Student: The target is pantoate--beta-alanine ligase from Hyphomonas sp., with this sequence: RRAAGAMFAALHRASVRLSQGALPSDVRPEAEAHLLRSGFRSVDYVALVDQDTLAALPDDAPIPPGTARLLGAAWLGRTRLIDNLSVTR

The starting nanobody, numbered sequentially along the chain, is: QVQLQESGGGLVQAGGSLRLSCAASGNIFSIIVMGWYRQAPGKERELVAGILADGGTKYADSVKGRFTISRDNAKNTVYLQMNSLKPEDTAVYYCAVLLTTPDRRGATFDYWGQGTQVTVSS

Structure prediction before any mutation:
Amino acid sequence: RRAAGAMFAALHRASVRLSQGALPSDVRPEAEAHLLRSGFRSVDYVALVDQDTLAALPDDAPIPPGTARLLGAAWLGRTRLIDNLSVTR
Amino acid sequence: QVQLQESGGGLVQAGGSLRLSCAASGNIFSIIVMGWYRQAPGKERELVAGILADGGTKYADSVKGRFTISRDNAKNTVYLQMNSLKPEDTAVYYCAVLLTTPDRRGATFDYWGQGTQVTVSS
């Protein structure tokens, strides 16, 4: 089964939304819902940090210019899947 | 709710080593990032080293090859091994953790330690 593909797909879709100026407060719930619809039993987190400082980014503004890192963890059955990718704006 | 217990700071001569520890405890659901930051007098706080849930690490250029971050997931503890210390490493070092709690899994929270002084004498 391609469970890692579904995690990447959800995070990638979220990254495109964020790079286009969507608010993290809108995008994170969308990504969580995407994971649940893809068969994940539960989502531990979808989080966004600055790539250089690793500080959490605010939910209520578009990501600042530069590079962020989008992090996800979720359970597919008894398996916890973890992935992350960069987001550039 | 969440407590960070830092230890391992102190005074050391240049060329020496220290190991910092930070244990996170309390109402924790999932730890996302753990890291060490430092602030010297008159300077801005900077990331020293961070470690992601998948084990990926990031280091400030000034400490690469000398400092090593690691974590013990069973104990929710992060370590910073600091070798070949220089006077320029003198600063207050802060542990920071980004995490979720069981009651608000959709939200993330930053927790910061009180800081521990590292002083490197020449």
């Amino acid at each position: 089964r391609r469970a890692a593909g579904a995690m990447f797909a959800a995070l990638h879709r979220a990254s495109v939304r964020l790079s286009q100026g969507a608010l993290p407060s809108d995008v994170r719930p969308e990504a969580e819902a995407h994971l649940l619809r893809s068969g994940f039993r539960s989502v531990d987190y979808v989080a966004l940090v600055d790539q250089d400082t690793l500080a959490a980014l605010p939910d209520d503004a578009p990501i600042p210019p530069g590079t962020a890192r989008l992090l996800g963890a979720a359970w597919l059955g008894r398996t916890r899947l973890i992935d992350n990718l960069s987001v550039t704006r | 709710q969440v407590q960070l217990q830092e230890s391992g700071g102190g005074l050391v001569q240049a060329g020496g080593s220290l190991r910092l520890s930070c244990a996170a405890s309390g109402n924790i659901f999932s730890i996302i990032v753990m890291g060490w930051y430092r602030q010297a007098p008159g300077k801005e706080r900077e990331l020293v080293a961070g470690i992601l849930a998948d084990g990926g690490t990031k280091y400030a250029d000034s400490v690469k090859g000398r400092f090593t971050i690691s974590r013990d997931n069973a104990k929710n503890t992060v370590y910073l091994q600091m070798n070949s210390l220089k006077p320029e490493d003198t600063a207050v070092y802060y542990c920071a953790v980004l995490l979720t709690t069981p009651d608000r899994r959709g939200a993330t929270f930053d927790y910061w330690g009180q800081g521990t002084q590292v002083t490197v004498s020449s």

Tutor: Nothing here is measured; every structure and outcome comes from a prediction model.

Student: How would you describe the impact on binding of A to I at position 53 of the nanobody?

Tutor: Negative, the predictions suggest. This CDR2 alanine rests against I82 on a target strand, and isoleucine touches the same residue without finding another partner. The extra bulk may be hard to accommodate, though the contacts alone don't explain the drop. Alanine stays.

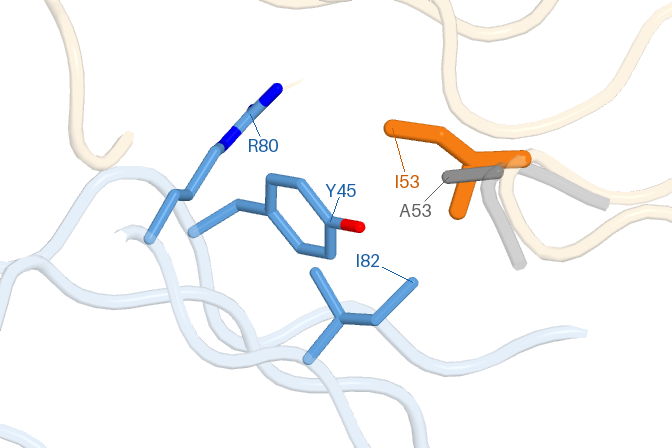
A to I at position 53 near target Y45, R80 and I82, with the old side chain gray, the new one orange and target residues blue. Dashes in these pictures mark polar contacts in a single prediction; the description keeps to bonds found in a majority of the models.

Student: Give a verdict on G to V at position 50: tighter, looser or the same binding?

Tutor: Much looser, as modelled. The CDR2 glycine only grazes target L54. With valine the nanobody adopts a different pose, leaving position 50 in faint contact with target D44 and Y45. The original arrangement may have no room for a branched side chain, so glycine is kept.

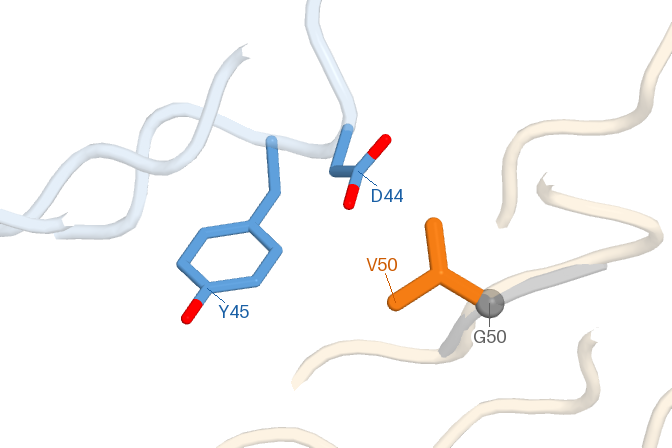
G to V at position 50 near target D44 and Y45, with the old binder overlaid on the new pose.

Student: If S to E at position 30 is made, does binding suffer?

Tutor: Yes, it is predicted to. This CDR1 serine lies against target Y45 and hydrogen-bonds to R80. Glutamate keeps the Y45 contact and forms a salt bridge with R80, but sits near the target's similarly charged D44. Binder I32 and A53 also lose hold of target L71 and I82. The bridge apparently cannot repay those costs, and the swap is dropped.

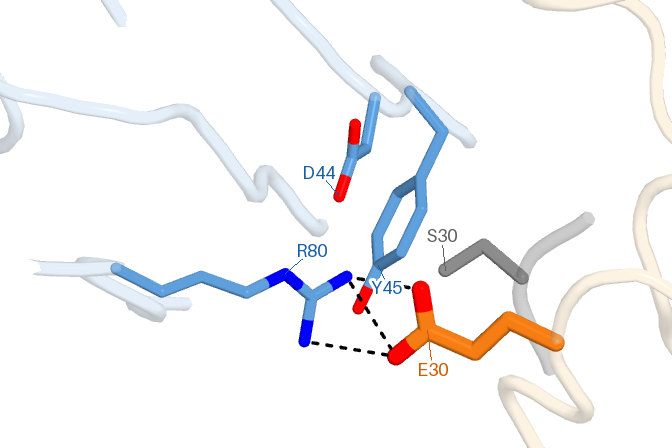
S to E at position 30, with target D44, Y45 and R80.

Student: Is the interaction likely to be reinforced by D to L at position 54?

Tutor: No, it is likely undermined in the model. The CDR2 aspartate hydrogen-bonds to target N84, whereas leucine cannot and leans on I82 instead. The polar bond seems worth more than that hydrophobic contact. The starting sequence is still the best design so far.

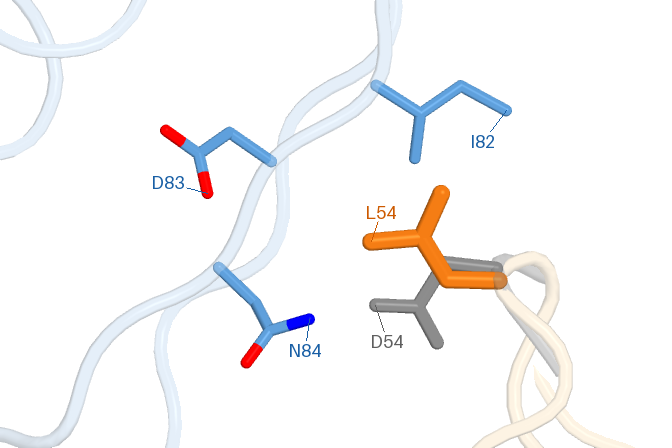
D to L at position 54, with target I82, D83 and N84.

Student: What impact does G to R at position 106 have?

Tutor: A positive one, by prediction. The CDR3 glycine hardly reaches target R28. The arginine hydrogen-bonds to R28 through its own backbone, and its long, positive side chain forms a salt bridge with E32 in the target's helix. This new anchor probably outweighs the contact lost between binder L52 and target L71. The mutant becomes the best design so far.

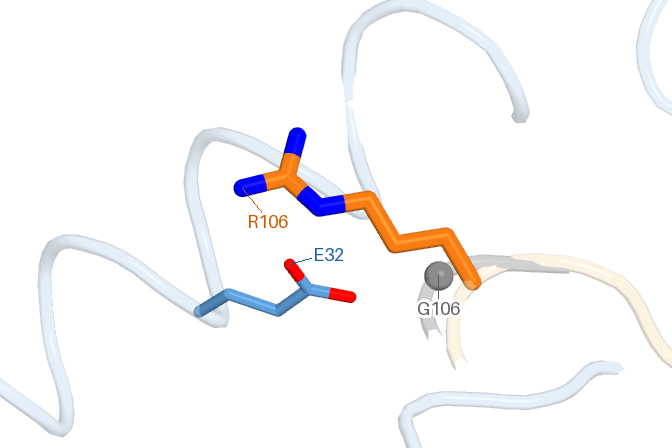
G to R at position 106, with target E32.

Student: With R106 in place, what is your verdict on S to E at position 30?

Tutor: Far looser binding is expected. Glutamate again trades serine's hydrogen bond to target R80 for a salt bridge while staying against Y45. Binder T100 gains contact with Y45, but F29 leaves target D44, and I32 leaves target A47 and L71. The longer side chain seems to unsettle CDR1, so serine remains.

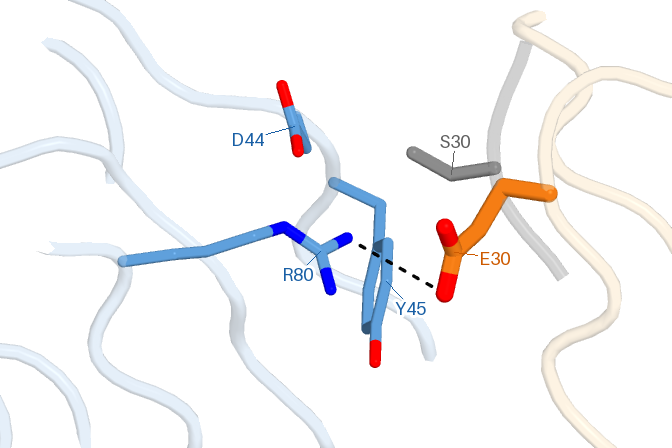
S to E at position 30 in the R106 design, with target D44, Y45 and R80.

Student: Does binding suffer with S to G at position 30?

Tutor: Yes, badly, according to the model. Glycine has no lasting contact with the target, giving up both Y45 and R80. Binder F29 and I32 come away from target D44 and A47, and R106 loses its backbone bond to target R28. With larger and smaller replacements both faring poorly, I infer that serine's compact hydroxyl helps seat the loop. We keep it.

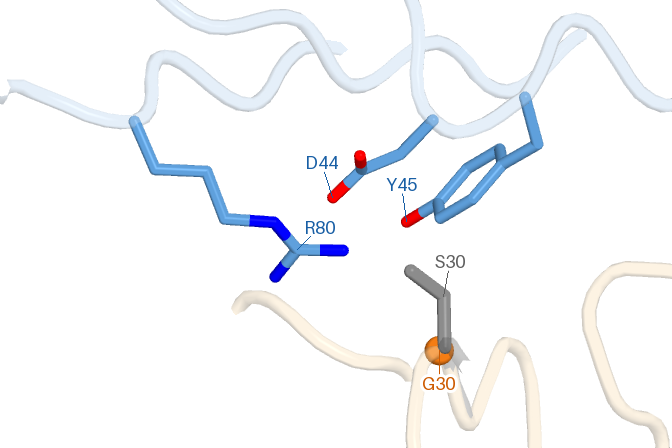
S to G at position 30, with target D44, Y45 and R80.

Student: Does D to L at position 54 reinforce the interaction in the R106 design?

Tutor: No, the prediction is that it weakens it. Leucine again exchanges the hydrogen bond to target N84 for contact with I82, while binder L52 replaces I32 against target L71. Getting this result in both backgrounds supports a preference for a polar partner beside N84. Aspartate stays.

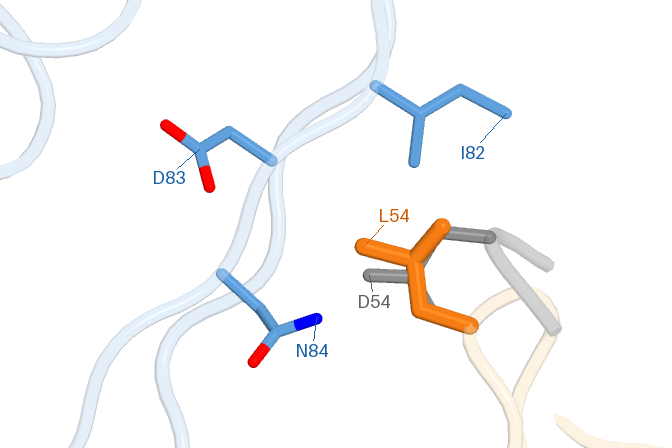
D to L at position 54 in the R106 design, with target I82, D83 and N84.

Student: How would you describe the impact of V to L at position 33?

Tutor: Most likely negative, going by the model. Both side chains at this CDR1 position touch L54 in a target loop. With leucine, however, binder F29 loses target D44 and R106 loses its backbone bond to target R28. Leucine branches farther from the backbone, a shape that may nudge the interface out of place. It isn't carried forward.

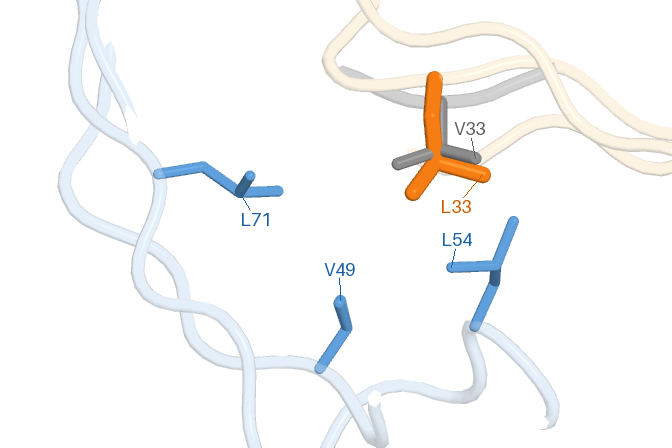
V to L at position 33, with target V49, L54 and L71.

Student: Tighter, looser or the same for I to V at position 32?

Tutor: Much looser, the predictions say. Valine still touches target Y45, A47 and L71, as this CDR1 isoleucine does, but the pose shifts. Binder F29 moves from target D44 to W75 and R80, bonding to R80 through its backbone. Binder S30 and R106 lose their hydrogen bonds to target R80 and R28. Isoleucine's extra carbon may set the spacing over this hydrophobic patch, and it is retained.

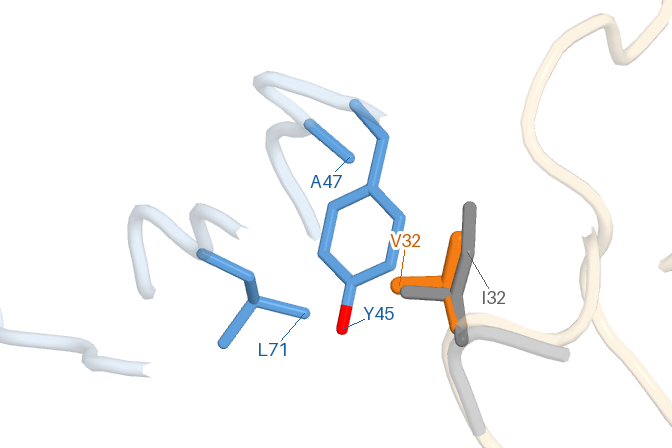
I to V at position 32, with target Y45, A47 and L71.

Student: If we make F to Y at position 29, does binding suffer?

Tutor: No, it is expected to hold steady. The CDR1 ring rests on target D44 either way, and tyrosine adds a hydrogen bond to it. That bond may merely replace ones both groups would make with water. Without a clear gain, phenylalanine stays.

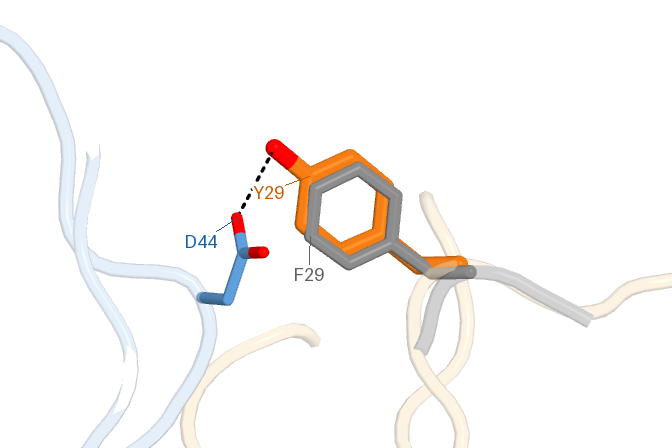
F to Y at position 29, with target D44.

Student: Is the interaction likely to be strengthened by I to E at position 32?

Tutor: No, it is predicted to be severely undermined. Glutamate keeps target Y45 but loses A47 and L71, and binder R106 loses its backbone bond to target R28. A charge is a poor match for this nonpolar surface. Together with the valine result, that suggests both hydrophobicity and size matter, so the swap is set aside.

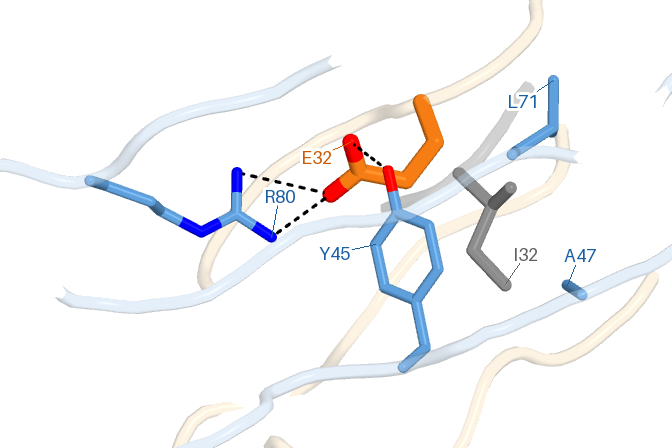
I to E at position 32, with target Y45, A47, L71 and R80.

Student: What is the impact of D to T at position 110?

Tutor: Positive, as computed. Aspartate and threonine at this CDR3 position both just brush target A56, while binder K58 gains contact with target L54. Removing a negative charge might help indirectly, but the local contacts don't account for the gain. This mutant, with R106 and T110, is now the best design so far.

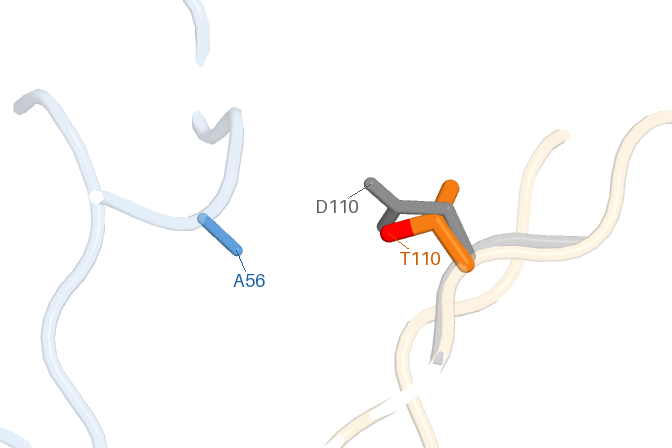
D to T at position 110, with target A56.

Student: Your verdict on V to I at position 33?

Tutor: About the same predicted binding. Isoleucine keeps valine's contact with target L54 and also reaches V49 and L71, but binder I32 loses target L71 and L98 loses target A56. Those changes may cancel. Isoleucine shares valine's branching near the backbone, perhaps explaining why it is tolerated better than leucine. We stay with valine.

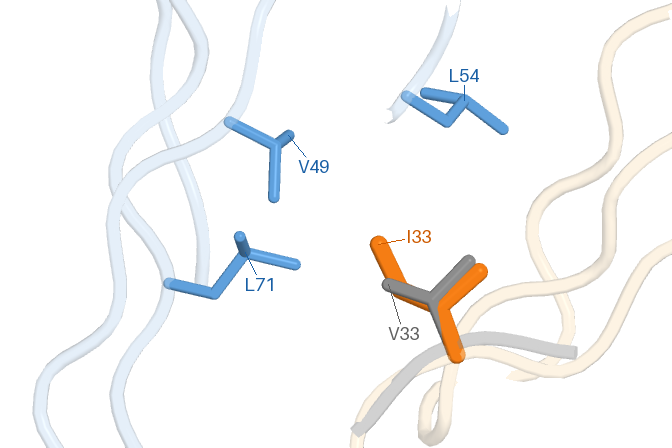
V to I at position 33, with target V49, L54 and L71.

Student: Does binding suffer from L to T at position 98?

Tutor: Yes, in the model it does. The CDR3 leucine sits against target A56, whereas the shorter, more polar threonine only skims V49, L54 and A56. Binder K58 also loses target Q51 and its salt bridge with D52. Leucine's nonpolar bulk may steady the fit against this loop, and it is kept.

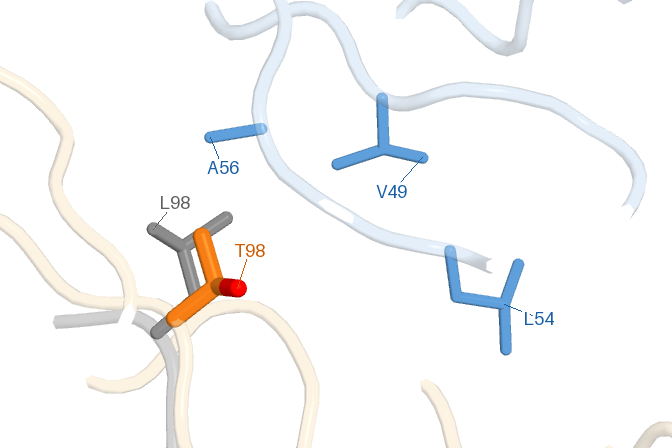
L to T at position 98, with target V49, L54 and A56.

Student: Is the interaction reinforced by K to Y at position 58?

Tutor: No, it is expected to weaken sharply. The CDR2 lysine lies along target Q51, D52 and L54, forming a salt bridge with D52. Tyrosine is neutral and stiffer, and scarcely reaches Q51. Binder R106 gains hydrogen bonds to the backbone of target V43 and D44, while F29 loses D44. Losing lysine's charge and reach is the likeliest cause, so the swap is dropped.

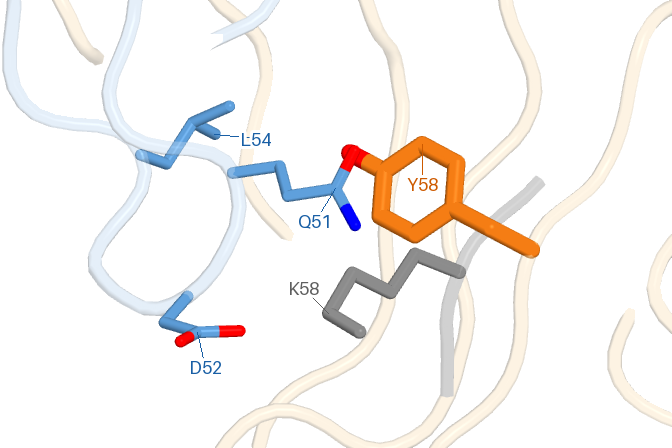
K to Y at position 58, with target Q51, D52 and L54.

Student: Which design comes out best overall?

Tutor: The one combining G to R at position 106 with D to T at position 110. It is predicted to bind better than the start, with a confidently modelled interface. Its sequence is: QVQLQESGGGLVQAGGSLRLSCAASGNIFSIIVMGWYRQAPGKERELVAGILADGGTKYADSVKGRFTISRDNAKNTVYLQMNSLKPEDTAVYYCAVLLTTPDRRRATFTYWGQGTQVTVSS

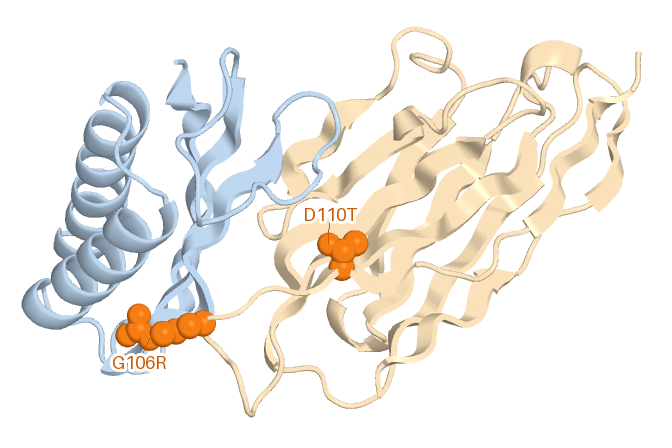
The final complex, with the target pale blue, the binder pale orange and side chains that differ from the start as orange spheres.

Student: What does this target want from a binder?

Tutor: On the target's strands, the predictions favor isoleucine at binder position 32 over Y45, A47 and L71, serine at 30 beside R80, and either phenylalanine or tyrosine at 29 against D44. They also prefer a small residue at 53 against I82 and a hydrogen-bonding aspartate at 54 beside N84.

Along the target's loop, they favor valine or isoleucine at 33 against L54 and leucine at 98 against A56. Binder framework residues Y37 and L47 also contact this loop, but are untested. Long, positive side chains suit 58 and 106, pairing with target D52 and E32, and threonine beats aspartate at 110 for unclear reasons.

The predictions argue against adding bulk at 50 or 53, shortening or charging 32, and putting glutamate or glycine at 30. A new contact is no guarantee of improvement, especially when it costs neighboring residues theirs.